Fitting an antibody Fv to a HEAT repeat protein

This site asks a binder to handle a largely helical surface where carboxylates sit among exposed tyrosines, aliphatic side chains and a few arginines. Covering the nonpolar parts risks stripping water from the charges beside them.

The target is a HEAT repeat domain-containing protein from the Terrabacteria group: MYEKVDEVLSENSSDNYFFDDEFLYVRELLSGFTENDWKDLTHNLKNKEDKYKIRLAYCIDEETGMNGFNVLLELLHENDEVVEYALDSLRSFDGEPYKNLIISDMSIIGKAENLLKNASLPVKRILEAFLQQNK

The starting Fv is: VH: EVQLVQSGAEVKKPGASVKVSCKASGYTFTDYDIHWVRQAPGQGLEWIGYIMPKYGFGTYARKFQGRVTMTADTSTSTVYMELSSLRSEDTAVYYCARQGDSSDSGFAYWGQGTLVTVSS VL: DVQVTQSPSSLSASVGDRVTITCRSSQSIVRLNGKIYISWYLHKPGKAPQLLIYENSSRFSGVPDRFSGSGSGTDFTLTISSLQPEDFATYYCQQHLRGIWTFGQGTKVEIK

The two are predicted to dock like this:
Amino acid sequence: MYEKVDEVLSENSSDNYFFDDEFLYVRELLSGFTENDWKDLTHNLKNKEDKYKIRLAYCIDEETGMNGFNVLLELLHENDEVVEYALDSLRSFDGEPYKNLIISDMSIIGKAENLLKNASLPVKRILEAFLQQNK
Amino acid sequence: EVQLVQSGAEVKKPGASVKVSCKASGYTFTDYDIHWVRQAPGQGLEWIGYIMPKYGFGTYARKFQGRVTMTADTSTSTVYMELSSLRSEDTAVYYCARQGDSSDSGFAYWGQGTLVTVSS
Amino acid sequence: DVQVTQSPSSLSASVGDRVTITCRSSQSIVRLNGKIYISWYLHKPGKAPQLLIYENSSRFSGVPDRFSGSGSGTDFTLTISSLQPEDFATYYCQQHLRGIWTFGQGTKVEIK
């Protein structure tokens, strides 16, 4: 499963094709991930390009459970554009235990508040929704 | 030249299934998704879903979940749309469509349409 | 899912008239990268729909200059600057976001 996800995320497909079409296929593959698949993903992630990380963040939602949640948290240490997509995807993690983990970690909330200062209108809307959700 | 050629008109009874084909030519079949759109008499255009031939993976509008299945045969460059449990409301012209080239976002290429009539 | 609503549902116009059709989405469809995927189609009975505008304001190849698209947020328009005899048809807006594609209900442009 990891090899297939890695292949799709490594392709130079257009943004329109990925964000509307291919991401649903990647989510289907992630739903079948084993613990070894998650280990392989995490082990190789640091060395990937920002485009790969953005696309991965876009594909992760609450259905991936704690494994997906932890990948998104790791991505919060990346460039601002990657962080924006990771925070957007963290919005799907609005139940426990995720909500408590987000609220209790001031570095997550602070990162979102800092990005909000100079956000474009589309990004501002997402960051405001994230912050409101996690009050 | 991109062409999408559909199978001919169908007449079906309520409760039956219909399978419409769409044969693609003039491009690399696995590089683009094929969408299905219908128009019932006196109604507007309605998106049904699409199939990714590259992965054999389909995504469907909520209204059609559970009644529609899309498949692709890469050996013949043909996509199939099967709609089950037909009702009179499913009477429509069914189109297959493809988006424009890699940076385009609209449906630039359309099949000729297939009339499906559901009557008792 | 995001819905789009067109107005008016029909209109009567003469050759040479300026025609404006609006399309409103039920929520913002502006992506994080600022892009907007609204398309406009022309549809005549017995023929397949024809793409006019994609990505909100990009004219498809071969489409005359009199067709233009614009808008932001939730409100989008198709403008025909000088209506021609071949422009009497039904027009559809379409959005796509997160793998879901939705057409407006259509606007019929009739000869006055």

None of these binders has been made or tested, so the structures and binding effects are all computed. Numbering runs sequentially along each chain and follows no antibody scheme. Binder residues are marked heavy-chain or light-chain, and unmarked residues are the target's. Each step starts from the best design so far, the incumbent.

The first step is light-chain Arg98Trp in CDR-L3. The arginine lies against Tyr58 and hydrogen bonds to it, near the like charge of Arg27. Predicted affinity stands below the incumbent's. Tryptophan contacts Phe23 and Tyr58 but loses the hydrogen bond, which suggests that this spot prefers a polar group.

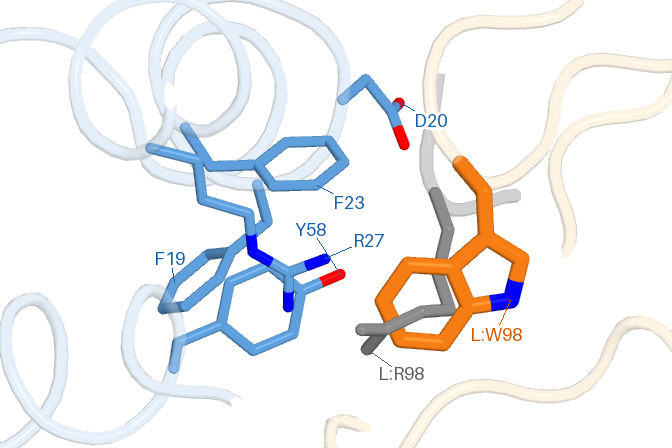
Light-chain Arg98Trp near Phe23, Arg27 and Tyr58, with the old side chain gray, the new one orange and target residues blue. These views use one predicted model apiece and draw its polar contacts as dashes; only those that persist from model to model count as bonds in the text.

Light-chain Val30Leu lengthens a CDR-L1 side chain that rests on Pro122. The modelled complex is more stable, and this becomes the incumbent. Leucine also reaches Leu121 and Arg125, so its length probably buries more surface.

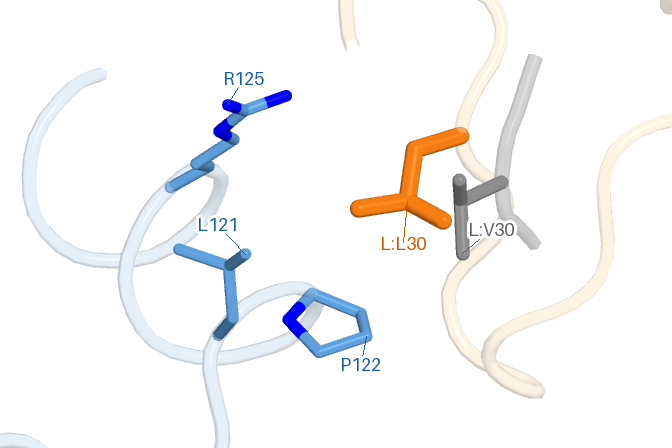
Light-chain Val30Leu beside Leu121, Pro122 and Arg125.

Next comes heavy-chain Tyr55Trp/light-chain Leu32Trp. The CDR-H2 tyrosine contacts Val8, Glu22 and Tyr25 and hydrogen bonds to Glu11 and Glu22, while the CDR-L1 leucine sits among Tyr85, Asp88, Val123 and Ile126. This binder is predicted to bind far more weakly. Both tryptophans find partners, but light-chain Leu30 leaves Pro122 and Arg125, and light-chain His96 loses its hydrogen bond to Asp20. The bulk may unseat the Fv, though neither change can be blamed alone.

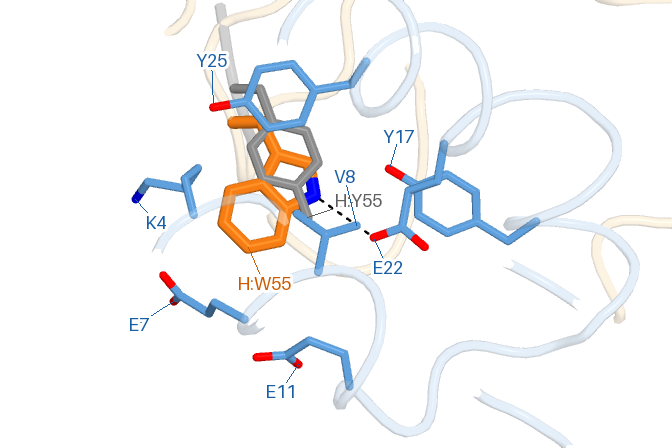
Heavy-chain Tyr55Trp among Val8, Glu11, Glu22 and Tyr25.

Heavy-chain Phe57Val/Asp104Asn alters a CDR-H2 ring lying across Leu24, Tyr25 and Glu28, and a CDR-H3 aspartate that grazes Asn16. Computed affinity falls far below the incumbent's. Valine keeps only Tyr25, while asparagine stays as peripheral as the aspartate. The missing ring is the likelier cause, although this step does not isolate it.

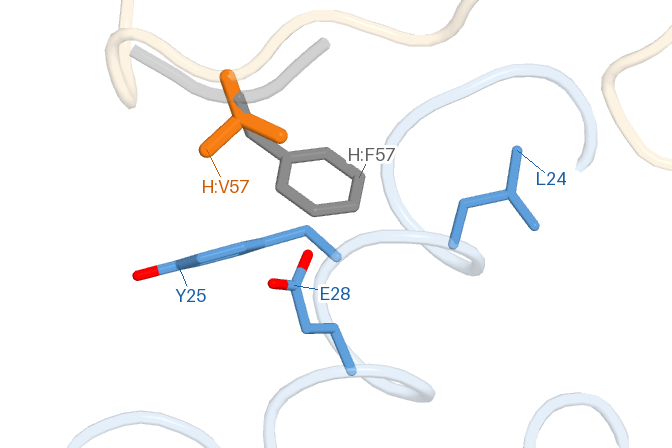
Heavy-chain Phe57Val beside Leu24, Tyr25 and Glu28.

Light-chain Tyr37Trp replaces a CDR-L1 tyrosine that hydrogen bonds to Asn16. The predicted complex is less stable. Tryptophan leans on Asn16 and Asp20 without that bond, and heavy-chain contacts rearrange. A hydroxyl seems to suit these polar neighbours better than a larger ring.

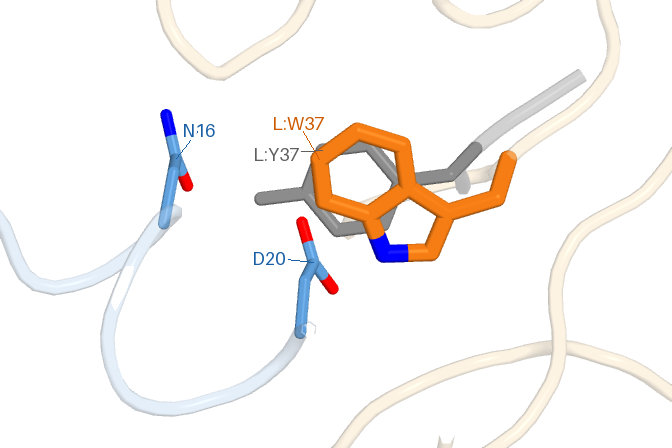
Light-chain Tyr37Trp with Asn16 and Asp20.

In heavy-chain Lys54Leu/light-chain Leu30Tyr, the outgoing CDR-H2 lysine forms salt bridges with Glu11 and Glu22, and the outgoing leucine touches Leu121, Pro122 and Arg125. The Fv is expected to bind much more weakly. The tyrosine keeps the same neighbours, whereas heavy-chain Leu54 only brushes Tyr17. The lost salt bridges are the plausible cause, but the tyrosine may contribute.

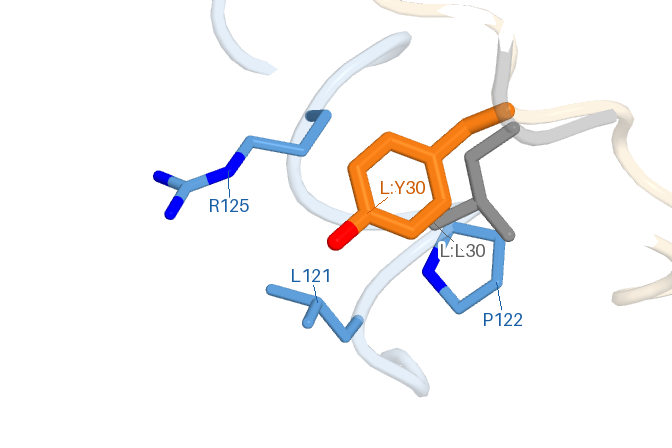
Light-chain Leu30Tyr beside Leu121, Pro122 and Arg125.

Light-chain His96Ala trims a CDR-L3 ring that contacts Asp20 and hydrogen bonds to it. Predicted affinity drops below the incumbent's. Alanine makes no lasting contact, probably leaving that carboxylate short of a partner.

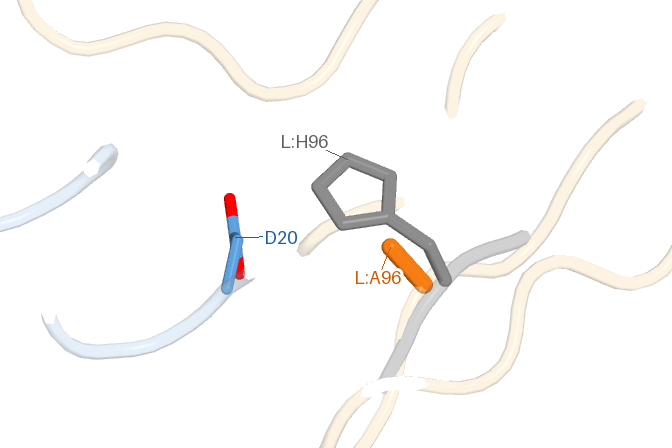
Light-chain His96Ala near Asp20.

Heavy-chain Asp33Met replaces a CDR-H1 aspartate that hydrogen bonds to Tyr17 and touches both it and the similarly charged Asp21. The computed complex is far less stable. The variant cannot be placed reliably on the target, so its contacts cannot explain why.

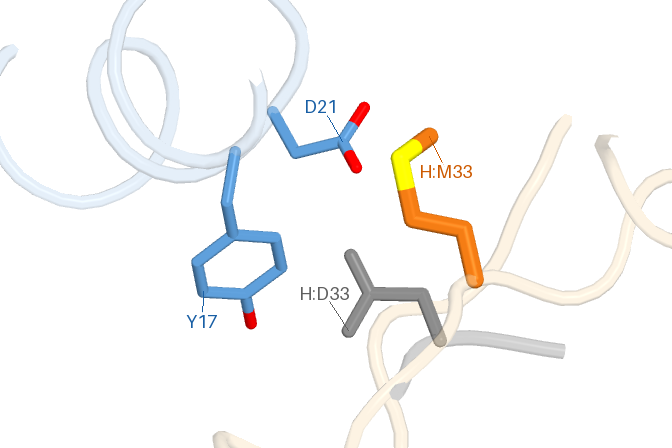
Heavy-chain Asp33Met with Tyr17 and Asp21.

The next step is heavy-chain Tyr50Lys/light-chain Arg98Gln. The CDR-H2 tyrosine rests on Asp21 and hydrogen bonds to its backbone, and the arginine by now only skims Phe23, Tyr58 and Asp88. This binder is predicted to bind more strongly, and both changes join the incumbent. Lysine forms a salt bridge with Asp21, while glutamine contacts Phe23 and hydrogen bonds to Arg27. Each plausibly improves the charge match, and their shares cannot be separated.

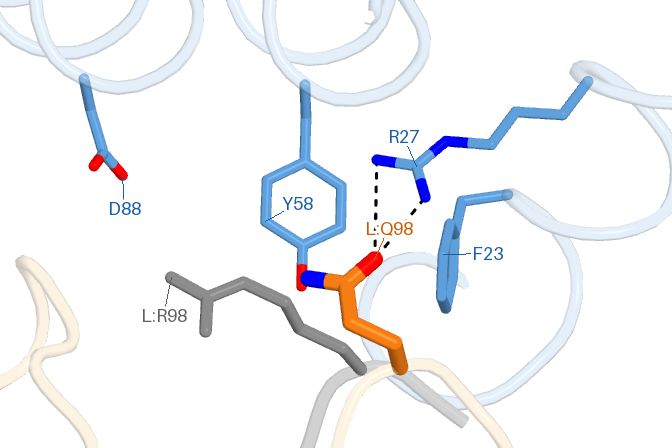
Light-chain Arg98Gln among Phe23, Arg27, Tyr58 and Asp88.

Heavy-chain Tyr55Met exchanges the ring that meets Val8, Glu22 and Tyr25 and hydrogen bonds to Glu22. Modelled affinity stands below the incumbent's. Methionine retains only Tyr25, and heavy-chain Lys54 loses its bridge to Glu22. The position appears to use both a flat face and a hydrogen-bond donor.

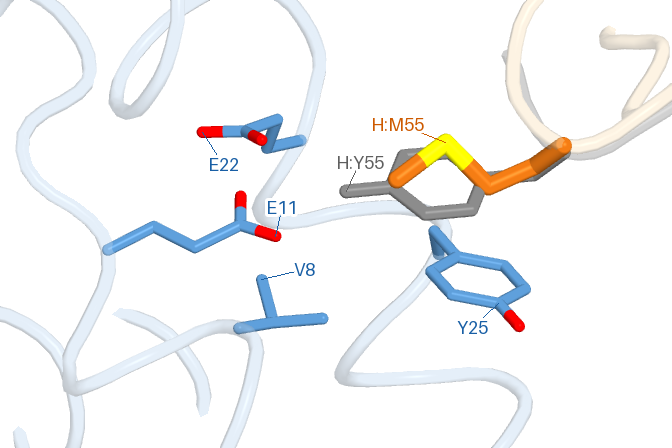
Heavy-chain Tyr55Met with Val8, Glu11, Glu22 and Tyr25.

Light-chain Leu32Lys puts a charge where leucine contacts Glu84, Tyr85, Asp88, Val123 and Ile126. The predicted complex is less stable. Lysine pairs with Asp88 but gives up the packing, and the salt bridge apparently does not repay that loss.

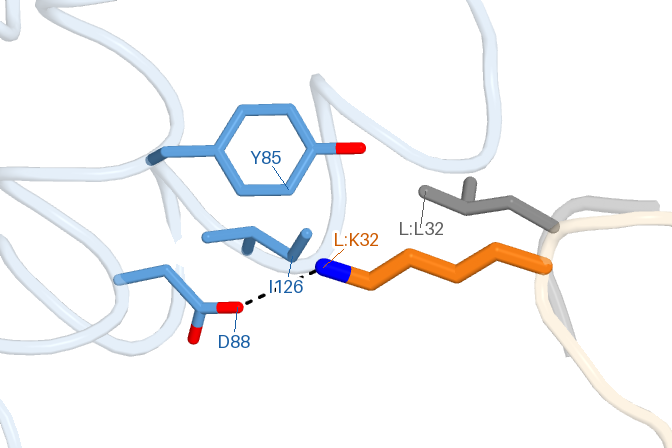
Light-chain Leu32Lys near Tyr85, Asp88 and Ile126, with the old binder laid onto the new pose.

Heavy-chain Tyr55His/light-chain Gln98Glu changes the tyrosine at Val8, Glu22 and Tyr25 along with the glutamine at Phe23 and Arg27. Computed affinity is about level with that of the incumbent, which stays. Histidine keeps Tyr25 and the Glu22 hydrogen bond but loses Val8, while glutamate forms a salt bridge with Arg27 and loses Phe23. Both changes may be neutral, or they may cancel.

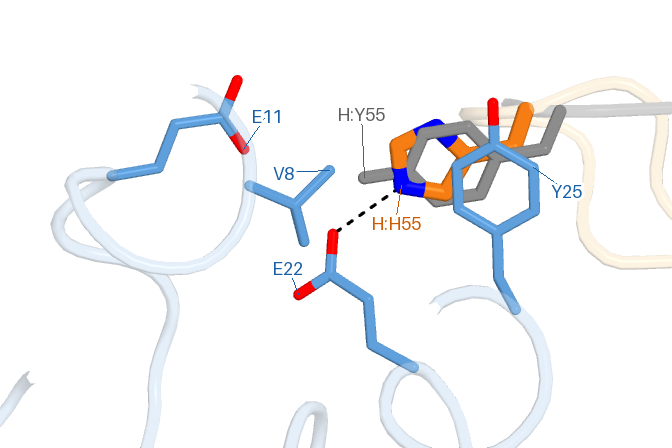
Heavy-chain Tyr55His with Val8, Glu11, Glu22 and Tyr25.

Light-chain Ile29Asp replaces a CDR-L1 residue that has no persistent contact with the target. The modelled complex is more stable, and the change is carried forward. Aspartate forms salt bridges with Arg91 and Arg125, so the gain probably comes from engaging this basic patch, though contacts also shift elsewhere.

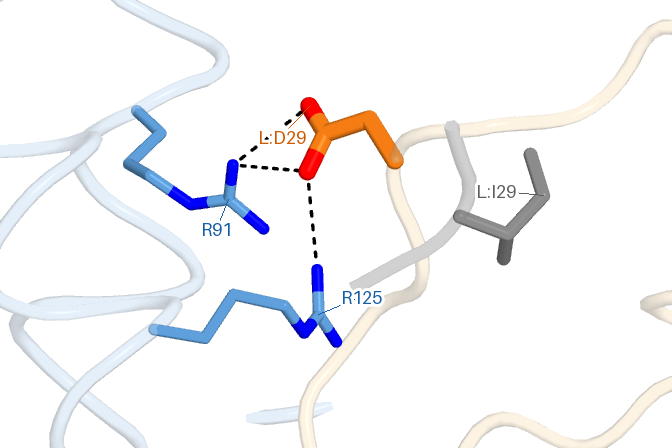
Light-chain Ile29Asp with Arg91 and Arg125.

Heavy-chain Ser103Asp alters a CDR-H3 serine lying against Tyr17. The Fv is predicted to bind about as strongly as before, and the incumbent stays. Aspartate gives up Tyr17 for a hydrogen bond to Ser14, seemingly an even trade.

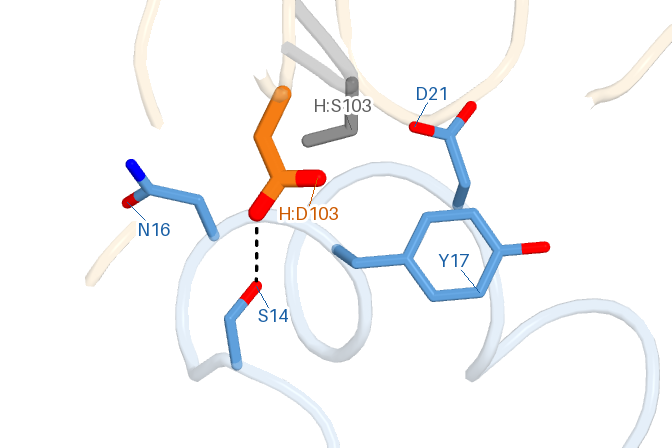
Heavy-chain Ser103Asp near Ser14, Asn16, Tyr17 and Asp21.

Heavy-chain Ser103Val replaces the same serine on Tyr17. Expected affinity is roughly level with the incumbent's, so serine remains. Valine touches Asn16 and Asp21 as well as Tyr17, but nonpolar contact with such polar groups may earn little.

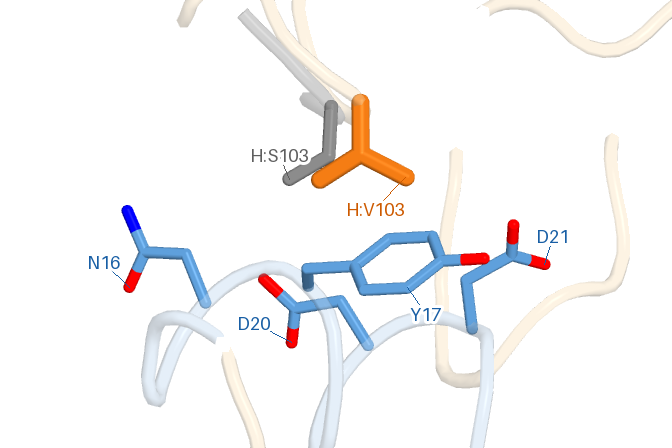
Heavy-chain Ser103Val near Asn16, Tyr17, Asp20 and Asp21.

The best design overall carries heavy-chain Tyr50Lys and light-chain Ile29Asp/Val30Leu/Arg98Gln. It is predicted to bind far more strongly than the start, and its interface is modelled with confidence.

Its sequence is: VH: EVQLVQSGAEVKKPGASVKVSCKASGYTFTDYDIHWVRQAPGQGLEWIGKIMPKYGFGTYARKFQGRVTMTADTSTSTVYMELSSLRSEDTAVYYCARQGDSSDSGFAYWGQGTLVTVSS VL: DVQVTQSPSSLSASVGDRVTITCRSSQSDLRLNGKIYISWYLHKPGKAPQLLIYENSSRFSGVPDRFSGSGSGTDFTLTISSLQPEDFATYYCQQHLQGIWTFGQGTKVEIK

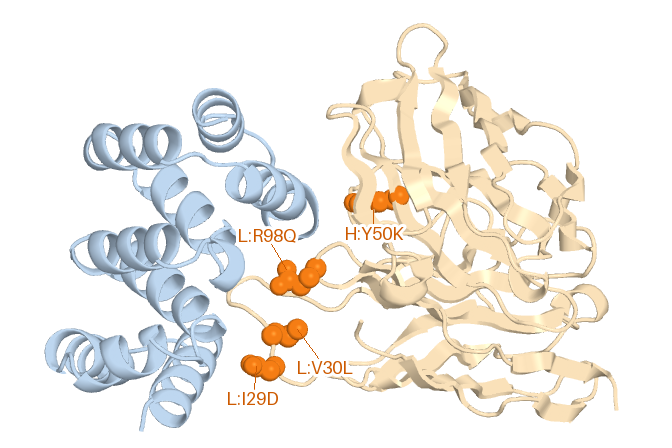
The whole final complex, with the target pale blue, the binder pale orange and side chains that differ from the start as orange spheres.

The predictions favor matching charge patch by patch. That means lysines at heavy-chain 50 and 54 facing Asp21 and Glu11, aspartate at light-chain 29 facing Arg91 and Arg125, and a polar residue such as glutamine at light-chain 98. Around Asp20 and Asp21, they favor the hydrogen-bonding groups of light-chain Tyr37 and His96. For packing, they favor leucines at light-chain 30 and 32, phenylalanine at heavy-chain 57, and a ring that donates a hydrogen bond at heavy-chain 55. The support for the lysines, glutamine and phenylalanine comes only from paired changes.

Heavy-chain 103 tolerates the replacements tried, while heavy-chain Asp33 looks worth keeping despite its acidic neighbour. The predictions argue against tryptophan at the positions tried, against trimming side chains that already engage the target, and against trading a well-packed leucine for a salt bridge.